The target is the type I-E CRISPR-associated protein Cas6/Cse3/CasE from an unclassified Chromohalobacter.

Target sequence: MIVHYHEAAVVCHPGNPAGKLPTLEDHHKTAWQLFSGGDDYPGQARPFIFRAEPLGNNQCLFLVRSAEPFENARPCQLVLEEGAELALEWVMVPTVSTRLGPQGERLPRSRRVVAPQERWREVAQARIERHGFRVQEDTLKALPLGQVKHHRHRAGQAELMMGSAKLVVSNPLSAASAWLDGVAKMRAYGMGMLCRVR

Starting nanobody, numbered sequentially along the chain: QVQLQESGGGLVQAGGSLRLSCAASGSISGFPLNDWDRQAPGKQRELVATILSSGMTAYADSVKGRFTISRDNAKNTVYLQMNSLKPEDTAVYYCNARDRLHRYLDNGYWGQGTQVTVSS

In silico complex, binder last:
């Protein structure tokens, strides 16, 4: 199976005030500007995924991927056949669902919490293996990347990690969907884009 | 162990060209991203150009269309072709070999730098 897509790499300043770190909202707004030159439209699905990599000095490297062509993107392809081997990395939030409250009480509904760091490899492996991949034994890494604010003037931070592994394609259609749509949560904010390590 | 050495800097008139080279000793194959940064006197270091393991490139706005980054994996060498040079391009230019993780952790391998001076 061959996945056809379009990808751009852009170095830019993500629109945050001088001397302040970018927020996830800054990344979201910048990604839309890079893709379409405008803001998101209410009620429309996002036609792209992205990653925002900090570079220091208020610079950021944006990678933007879409099944659709867009300005400054080059056409790309990825061969996904069952048994194909890929070395991939992705940024994600290491959260799990629990029905336990802060004091250990049983809750009526699940909530999302950051998993203990010793479980981050397990979380990363479970997330990627949902999407038509299998992790090759002993290759998975889950490395902490620190916290980032969601919004400049509101409370809330996201804990970030990088998952990295050698993978075998177990289901090409599911893997293709993951390549185009991303994995895990918070994709509107630049999480879950699968990138080649090499 | 990886060591990086920049070369190709010098004095050039505005409108001129230079080609910087960054030669690596040892293997840089574990670092899929290579950057060129620069630092002018009294300014912060800034990224100028990057080349990804995919071969995709990205540039700072101030140099886009004038500079081209390239890589020769057989020689373990990364180049920066600088055309249409301006006095504001005057800086020490540094190469590095780091991956996406090293950017987040702010570690990787850096060269000593090479001076570029553009006269008006």

All structures and effects on binding described here are computed predictions, not measurements.

## Step 1: Ala58Gly/Arg100Lys

For Ala58Gly/Arg100Lys, the predicted outcome is a large loss of affinity. In the starting binder, CDR2 Ala58 rests on target Ala9 and Val10. CDR3 Arg100, although near target Arg51, forms salt bridges with target Glu53 and Glu89 and a hydrogen bond to the backbone of target Arg196. Glycine removes a packing methyl group, and lysine keeps the charge with fewer hydrogen-bond donors. The variant cannot be placed reliably on the target, and the two effects cannot be separated. The starting design remains the incumbent.

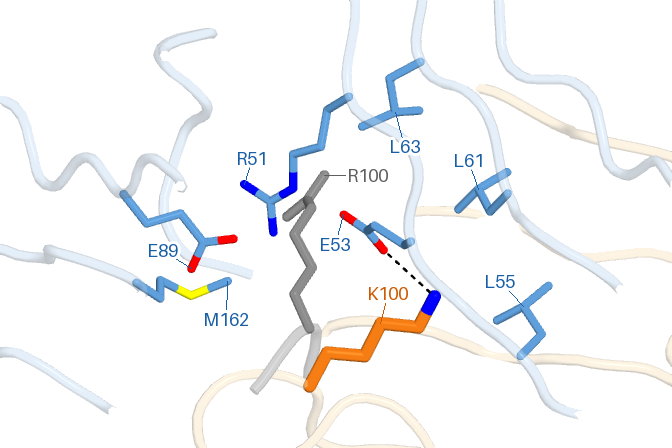
Arg100Lys near target Arg51, Glu53 and Glu89, with the old side chain in gray, the new one in orange and target residues in blue. Only one of the repeated predictions is pictured each time, with dashes for its possible hydrogen bonds; the text follows the consensus of the predictions, so the two can differ.

## Step 2: Ser54Asp

Carrying Ser54Asp, the binder is improved in predicted binding. Its CDR2 Ser54 makes a backbone hydrogen bond with target Arg74. Aspartate keeps that bond and adds a salt bridge to the same arginine, which apparently outweighs the repulsion from nearby target Glu7. This variant becomes the incumbent.

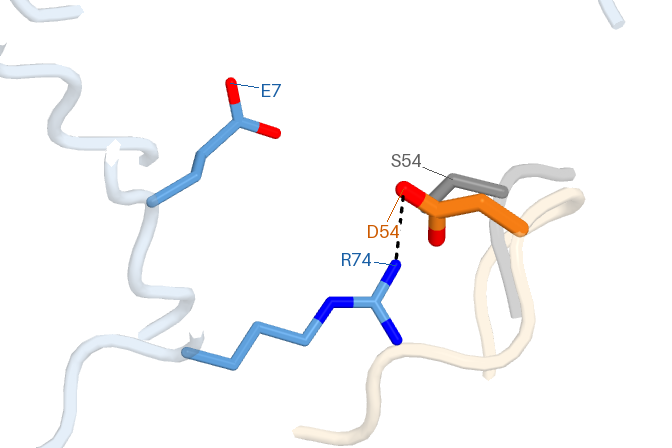
Ser54Asp with target Glu7 and Arg74.

## Step 3: Gly55Tyr

The Gly55Tyr variant is predicted to bind less strongly than the incumbent. Binder Gly55 only grazes target Arg74, and tyrosine finds no lasting contact. A bulky ring may be awkward in this part of CDR2, but the contacts do little to explain the loss. The mutation is dropped.

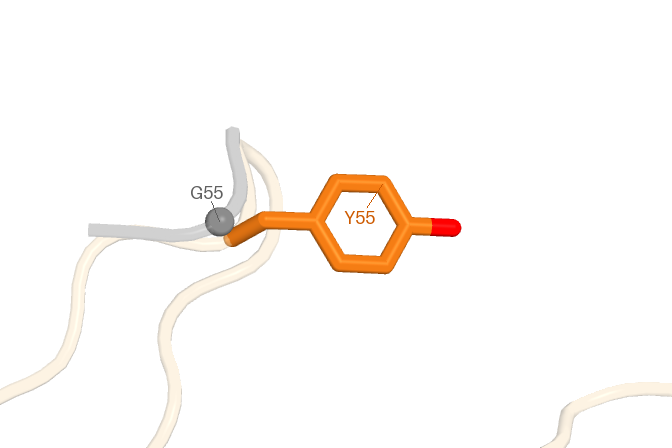
Gly55Tyr, with no target residue close enough to be drawn.

## Step 4: Arg103Phe

Where Arg103Phe is made, predicted affinity falls. Binder Arg103 pairs with target Glu53 and lies against target Leu55, whereas phenylalanine packs on target Pro54 and cannot form a salt bridge. Binder Arg100 and Tyr104 also lose their hydrogen bonds to the target backbone, so the change seems to unsettle CDR3 more widely. The incumbent is retained.

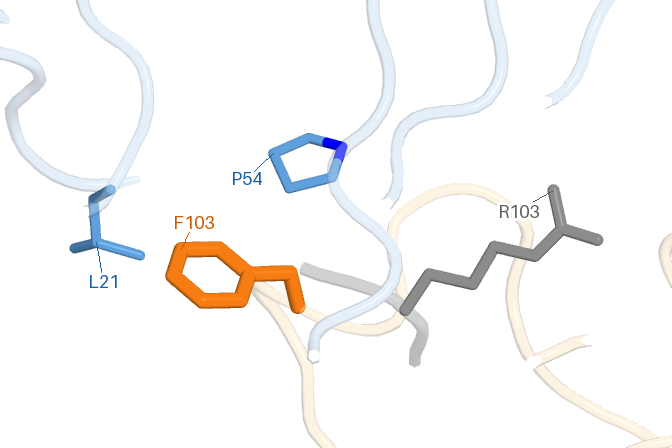
Arg103Phe near target Leu21 and Pro54, with the old binder laid onto the new pose.

## Step 5: Leu52Gly/Tyr104Gly

Leu52Gly/Tyr104Gly renders the binder far less sticky toward the target in the prediction. Binder Leu52 lightly touches target Ala9, Leu61 and Leu63, and glycine keeps none of this. Binder Tyr104 hydrogen-bonds to the backbone of target Ala52 and covers target Glu53, Pro54, Val91, Leu145 and Met162, while its replacement only brushes target Pro54 and Leu55. The salt bridge from binder Asp54 also disappears. Removing two large side chains plausibly costs too much packing, though their shares are unknown. Neither mutation is kept.

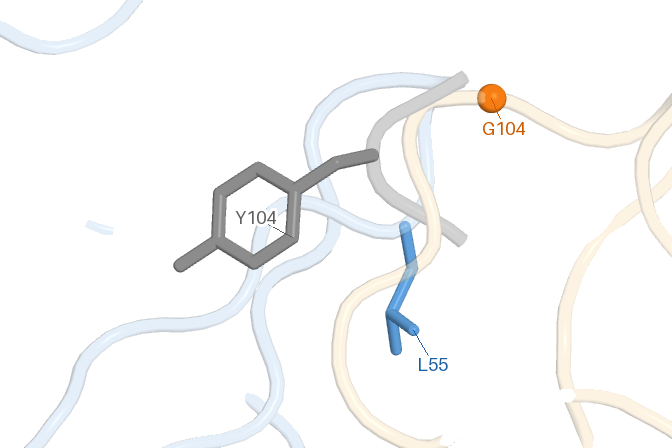
Tyr104Gly near target Leu55, with the old binder laid onto the new pose.

## Step 6: Asp54Tyr/Arg100His

Asp54Tyr/Arg100His is expected to cause a large loss of affinity. Binder Tyr54 gives up the bonds to target Arg74, instead hydrogen-bonding to target Glu7 and packing on target Arg196. Binder His100, shorter than arginine and mostly neutral, leaves target Glu53 and Glu89 for target Val197. The pose shifts, and the new contacts seem a poor exchange for salt bridges in two loops. The incumbent stands.

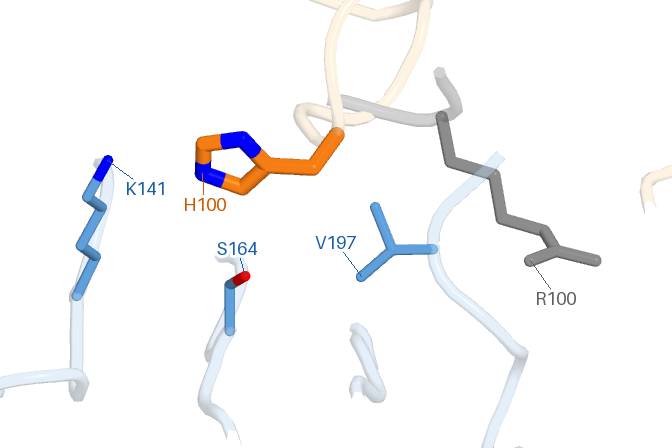
Arg100His near target Lys141, Ser164 and Val197, with the old binder laid onto the new pose.

## Step 7: Pro32Leu

For Pro32Leu, the predicted outcome is a loss of affinity. Binder Pro32, in CDR1, packs against the target's C-terminal Arg198, but leucine holds no steady contact. Binder Arg100 also loses its salt bridge with target Glu53 and gains contact with target Val197. The rigid proline ring may help present CDR1 to the end of the target chain. Proline is retained.

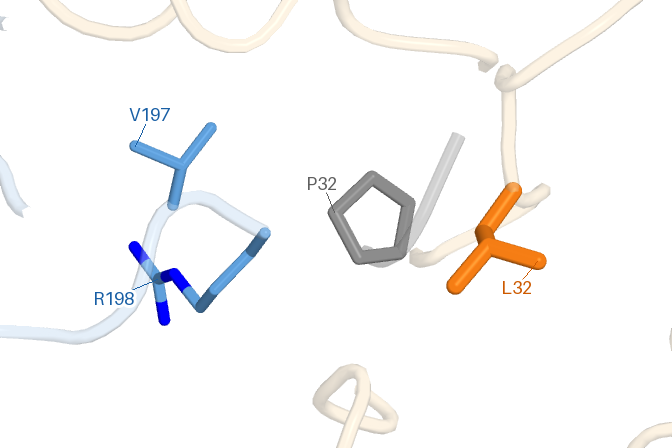
Pro32Leu with target Val197 and Arg198.

## Step 8: Thr50Ser/Arg98Tyr

Carrying Thr50Ser/Arg98Tyr, the binder is greatly impaired in modelled binding. Direct contacts change little: binder position 50 skims target Leu61 as either residue, and position 98 loses only a faint contact with target Leu55. Binder Tyr104, however, loses its hydrogen bond to target Ala52 and its packing on target Val91 and Met162. This suggests an indirect effect on the shape of CDR3, to which either mutation could contribute. Both are discarded.

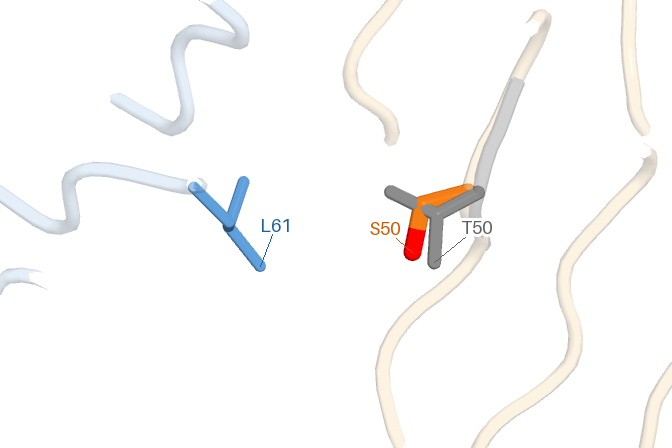
Thr50Ser with target Leu61.

## Step 9: Gly30Asp/Met56Arg

The Gly30Asp/Met56Arg variant is predicted to bind much less strongly than the incumbent. Binder Gly30 makes a backbone hydrogen bond with target Arg198 that aspartate does not preserve. Binder Met56 spreads over target Glu7, Ala8, Ala9 and Arg74, and arginine trades this packing for a salt bridge with Glu7. Meanwhile, binder Asp54 loses its salt bridge with target Arg74. The new charge pair evidently fails to offset the combined losses, and the incumbent is unchanged.

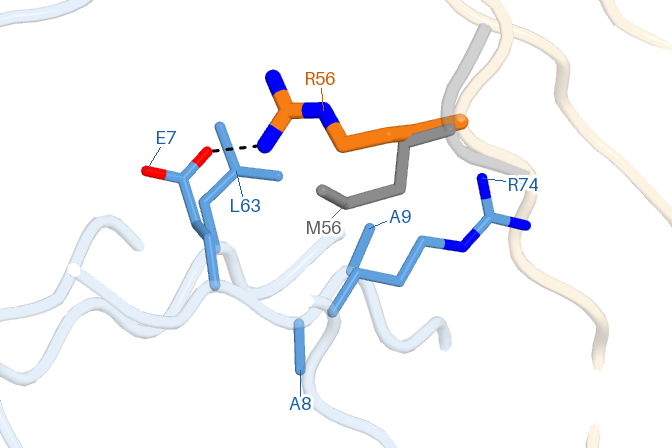
Met56Arg with target Glu7, Ala8, Ala9, Leu63 and Arg74.

## Step 10: Leu52Phe/Asp99Glu

Where Leu52Phe/Asp99Glu is made, predicted affinity climbs. Binder Phe52 packs properly on target Ala9 and Leu63, which leucine only brushed, consistent with a larger nonpolar side chain filling the space over these strands. Binder Glu99 just reaches target Val197 and Arg198, whereas aspartate had no stable contact.

The pose also shifts. Binder Arg100 gives up its salt bridge with target Glu53 but escapes the like charge of target Arg51. Binder Leu101 now packs on both of those residues, and binder His102 on Glu53. The gain cannot be assigned to one mutation, and both enter the new incumbent.

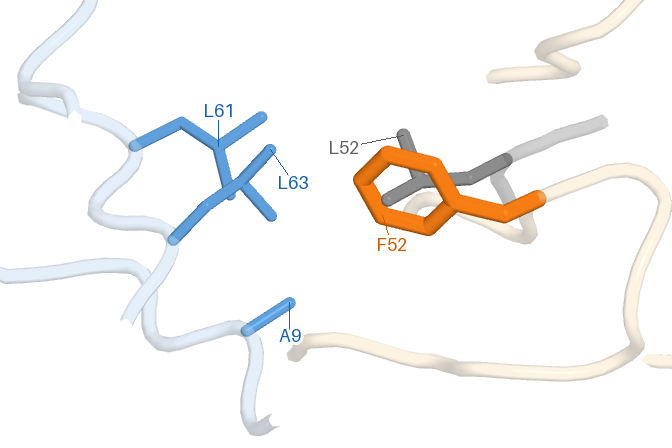
Leu52Phe with target Ala9, Leu61 and Leu63.

## Step 11: Ala58Arg

Ala58Arg leaves the binder much less sticky in the prediction. Binder Ala58 sits against target Ala9 and Val10, and with arginine in its place no trustworthy pose emerges. A long, charged side chain probably cannot fit against this close, nonpolar stretch of strand. Alanine stays.

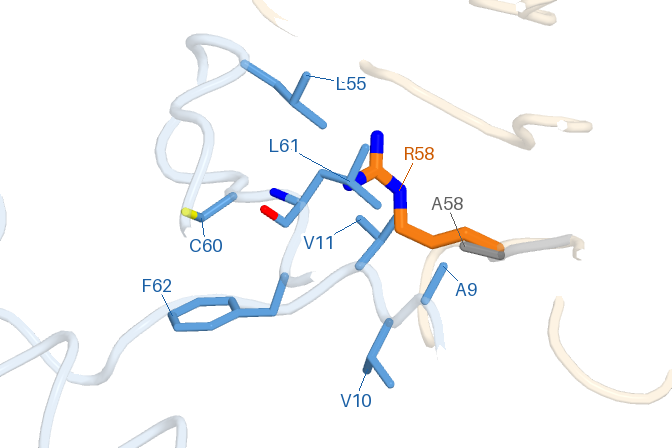
Ala58Arg near target Ala9, Val10, Val11 and Leu61, with the variant laid onto the earlier design's pose.

## Step 12: Phe52Tyr/Gly55Gln

Phe52Tyr/Gly55Gln is expected to make no real difference to affinity. Binder Tyr52 keeps the packing on target Ala9 but not on Leu63, and binder Gln55 grazes target Arg74 as glycine does. Elsewhere, gains such as a salt bridge from binder Arg98 to target Glu53 may balance losses such as the packing of binder Pro32 on target Arg198. The pair is tolerated but not adopted.

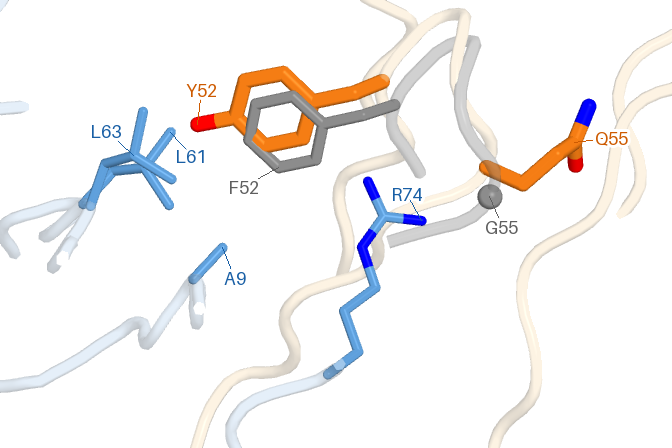
Phe52Tyr/Gly55Gln with target Ala9, Leu61, Leu63 and Arg74.

## Step 13: Asp54Gln

For Asp54Gln, the predicted outcome is a loss of affinity. Neutral glutamine forfeits both the salt bridge and the backbone hydrogen bond with target Arg74, and merely brushes target Arg74, Arg196 and Arg198. Binder Phe52 also comes off target Ala9. Relief from the repulsion of target Glu7 appears not to compensate, and aspartate is retained.

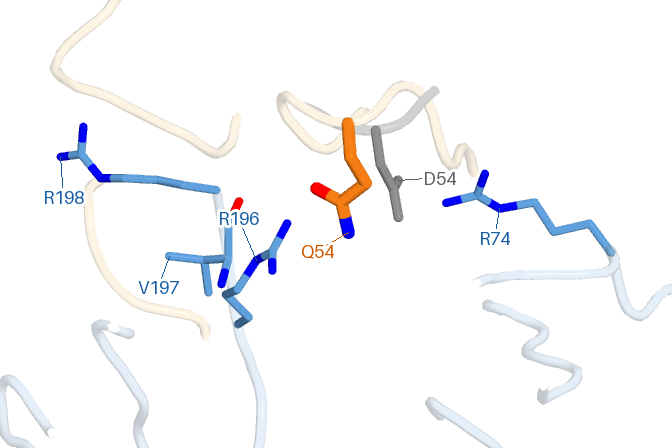
Asp54Gln with target Arg74, Arg196, Val197 and Arg198.

## Step 14: Tyr104Arg/Gly108Asn

Carrying Tyr104Arg/Gly108Asn, the binder is essentially unchanged in predicted binding. Since the pose shifted in step 10, binder Tyr104 offers only a hydrogen bond to the backbone of target Gly56. Arginine loses this, and binder position 108 has no lasting contact as either residue. The tyrosine thus seems dispensable in the present pose, despite its broad packing in the earlier one. The incumbent is kept.

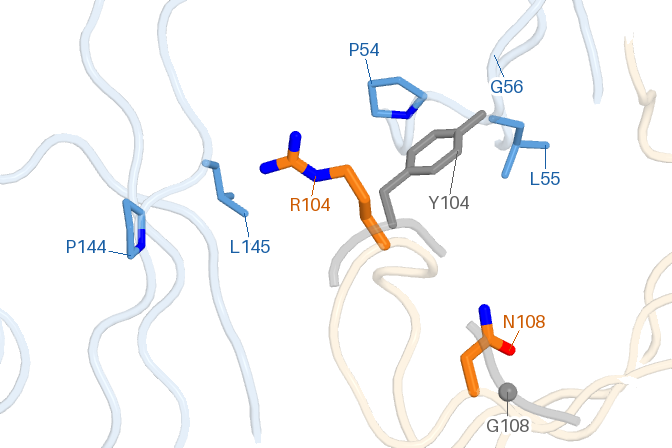
Tyr104Arg/Gly108Asn near target Pro54, Leu55, Gly56, Pro144 and Leu145.

## Step 15: Tyr59Val/Leu105Trp

The Tyr59Val/Leu105Trp variant is predicted to bind about as strongly as the incumbent. Binder position 59 is in marginal contact with target Val11 either way. Binder Leu105 packs on target Leu143, Leu145 and Met162. Tryptophan keeps Leu143 and exchanges the others for packing on target Pro144 and a hydrogen bond to its backbone. The trade appears even, and neither mutation is carried forward.

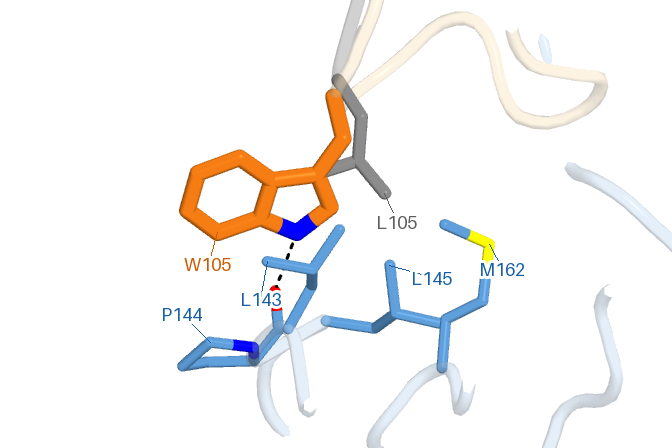
Leu105Trp with target Leu143, Pro144, Leu145 and Met162.

## Step 16: Asp54Pro

Where Asp54Pro is made, predicted affinity drops. Proline has no charge to pair with target Arg74 and restricts the binder's backbone. The salt bridge and backbone hydrogen bond both give way to a glancing contact, which again points to the value of aspartate here. The incumbent stands.

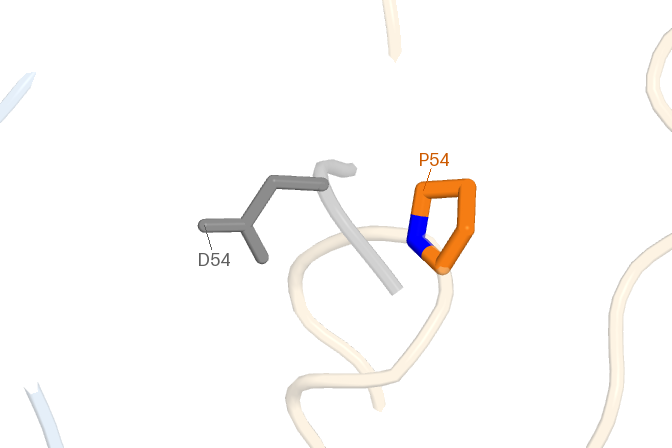
Asp54Pro, with the old binder laid onto the new pose and no target residue close enough to be drawn.

## Step 17: Thr57Ala/Ala58Ile

Thr57Ala/Ala58Ile makes the binder far less sticky in the prediction. Binder position 57 loses a light contact with target Ala9, while binder Ile58 extends the packing of alanine to target Val11 and Leu61. However, binder Phe52 leaves target Ala9 and Leu63, and binder Asp54 loses its backbone hydrogen bond to target Arg74. The branched side chain may prop CDR2 away from the strands, although Thr57Ala could share the responsibility. Neither is kept.

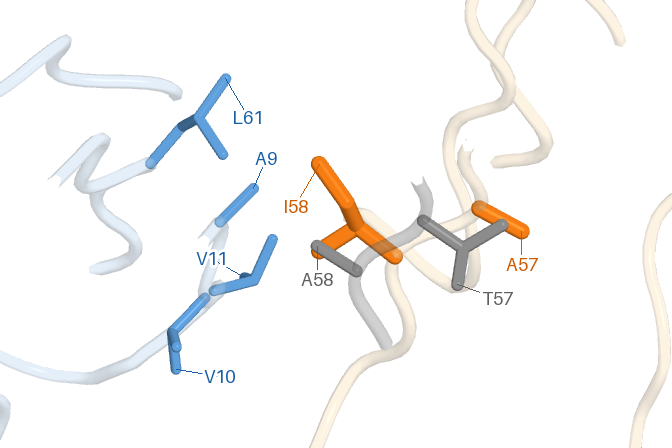
Thr57Ala/Ala58Ile with target Ala9, Val10, Val11 and Leu61.

## Final design and target preferences

The best design overall comes from step 10. It carries Leu52Phe/Ser54Asp/Asp99Glu, has a confidently modelled interface and is predicted to bind far better than the starting nanobody.

Final sequence: QVQLQESGGGLVQAGGSLRLSCAASGSISGFPLNDWDRQAPGKQRELVATIFSDGMTAYADSVKGRFTISRDNAKNTVYLQMNSLKPEDTAVYYCNARERLHRYLDNGYWGQGTQVTVSS

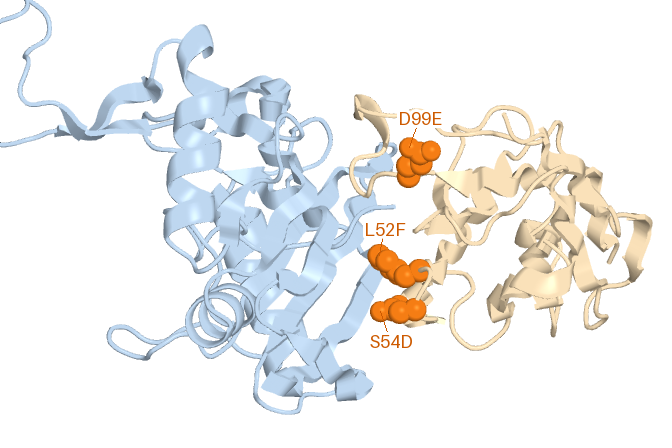
The whole final complex, with the target in pale blue, the binder in pale orange and the side chains that differ from the start as orange spheres.

The predictions favor a CDR2 that lies close against the target strand from Glu7 to Val11. The clearest preference is for aspartate at binder position 54, paired with target Arg74. The favored arrangement also has an aromatic ring at binder position 52 over target Ala9 and Leu63, methionine at 56 along the strand, and a small alanine at 58. Beside these, binder Pro32 rests on the target's C-terminus, and framework Gln44 and Leu47 meet target Asn57 and Val11/Leu55, respectively.

In CDR3, the predictions favor a mix of charge and packing. Binder Arg100 bonds with target Glu89 and Ser164, binder Leu101 and His102 cover target Glu53 and nearby residues, and a large hydrophobic residue at binder position 105 meets the patch around target Leu143. These roles depend on the pose, and several are inferred from contacts alone.

The predictions argue against removing the charge at binder position 54, enlarging 58, or introducing tyrosine at 55 or leucine at 32. Replacing Arg103 with phenylalanine is also disfavored, at least in the earlier pose. Above all, they discourage gaining a local contact at the expense of neighboring ones, especially those that hold CDR2 against target Ala9 and Arg74.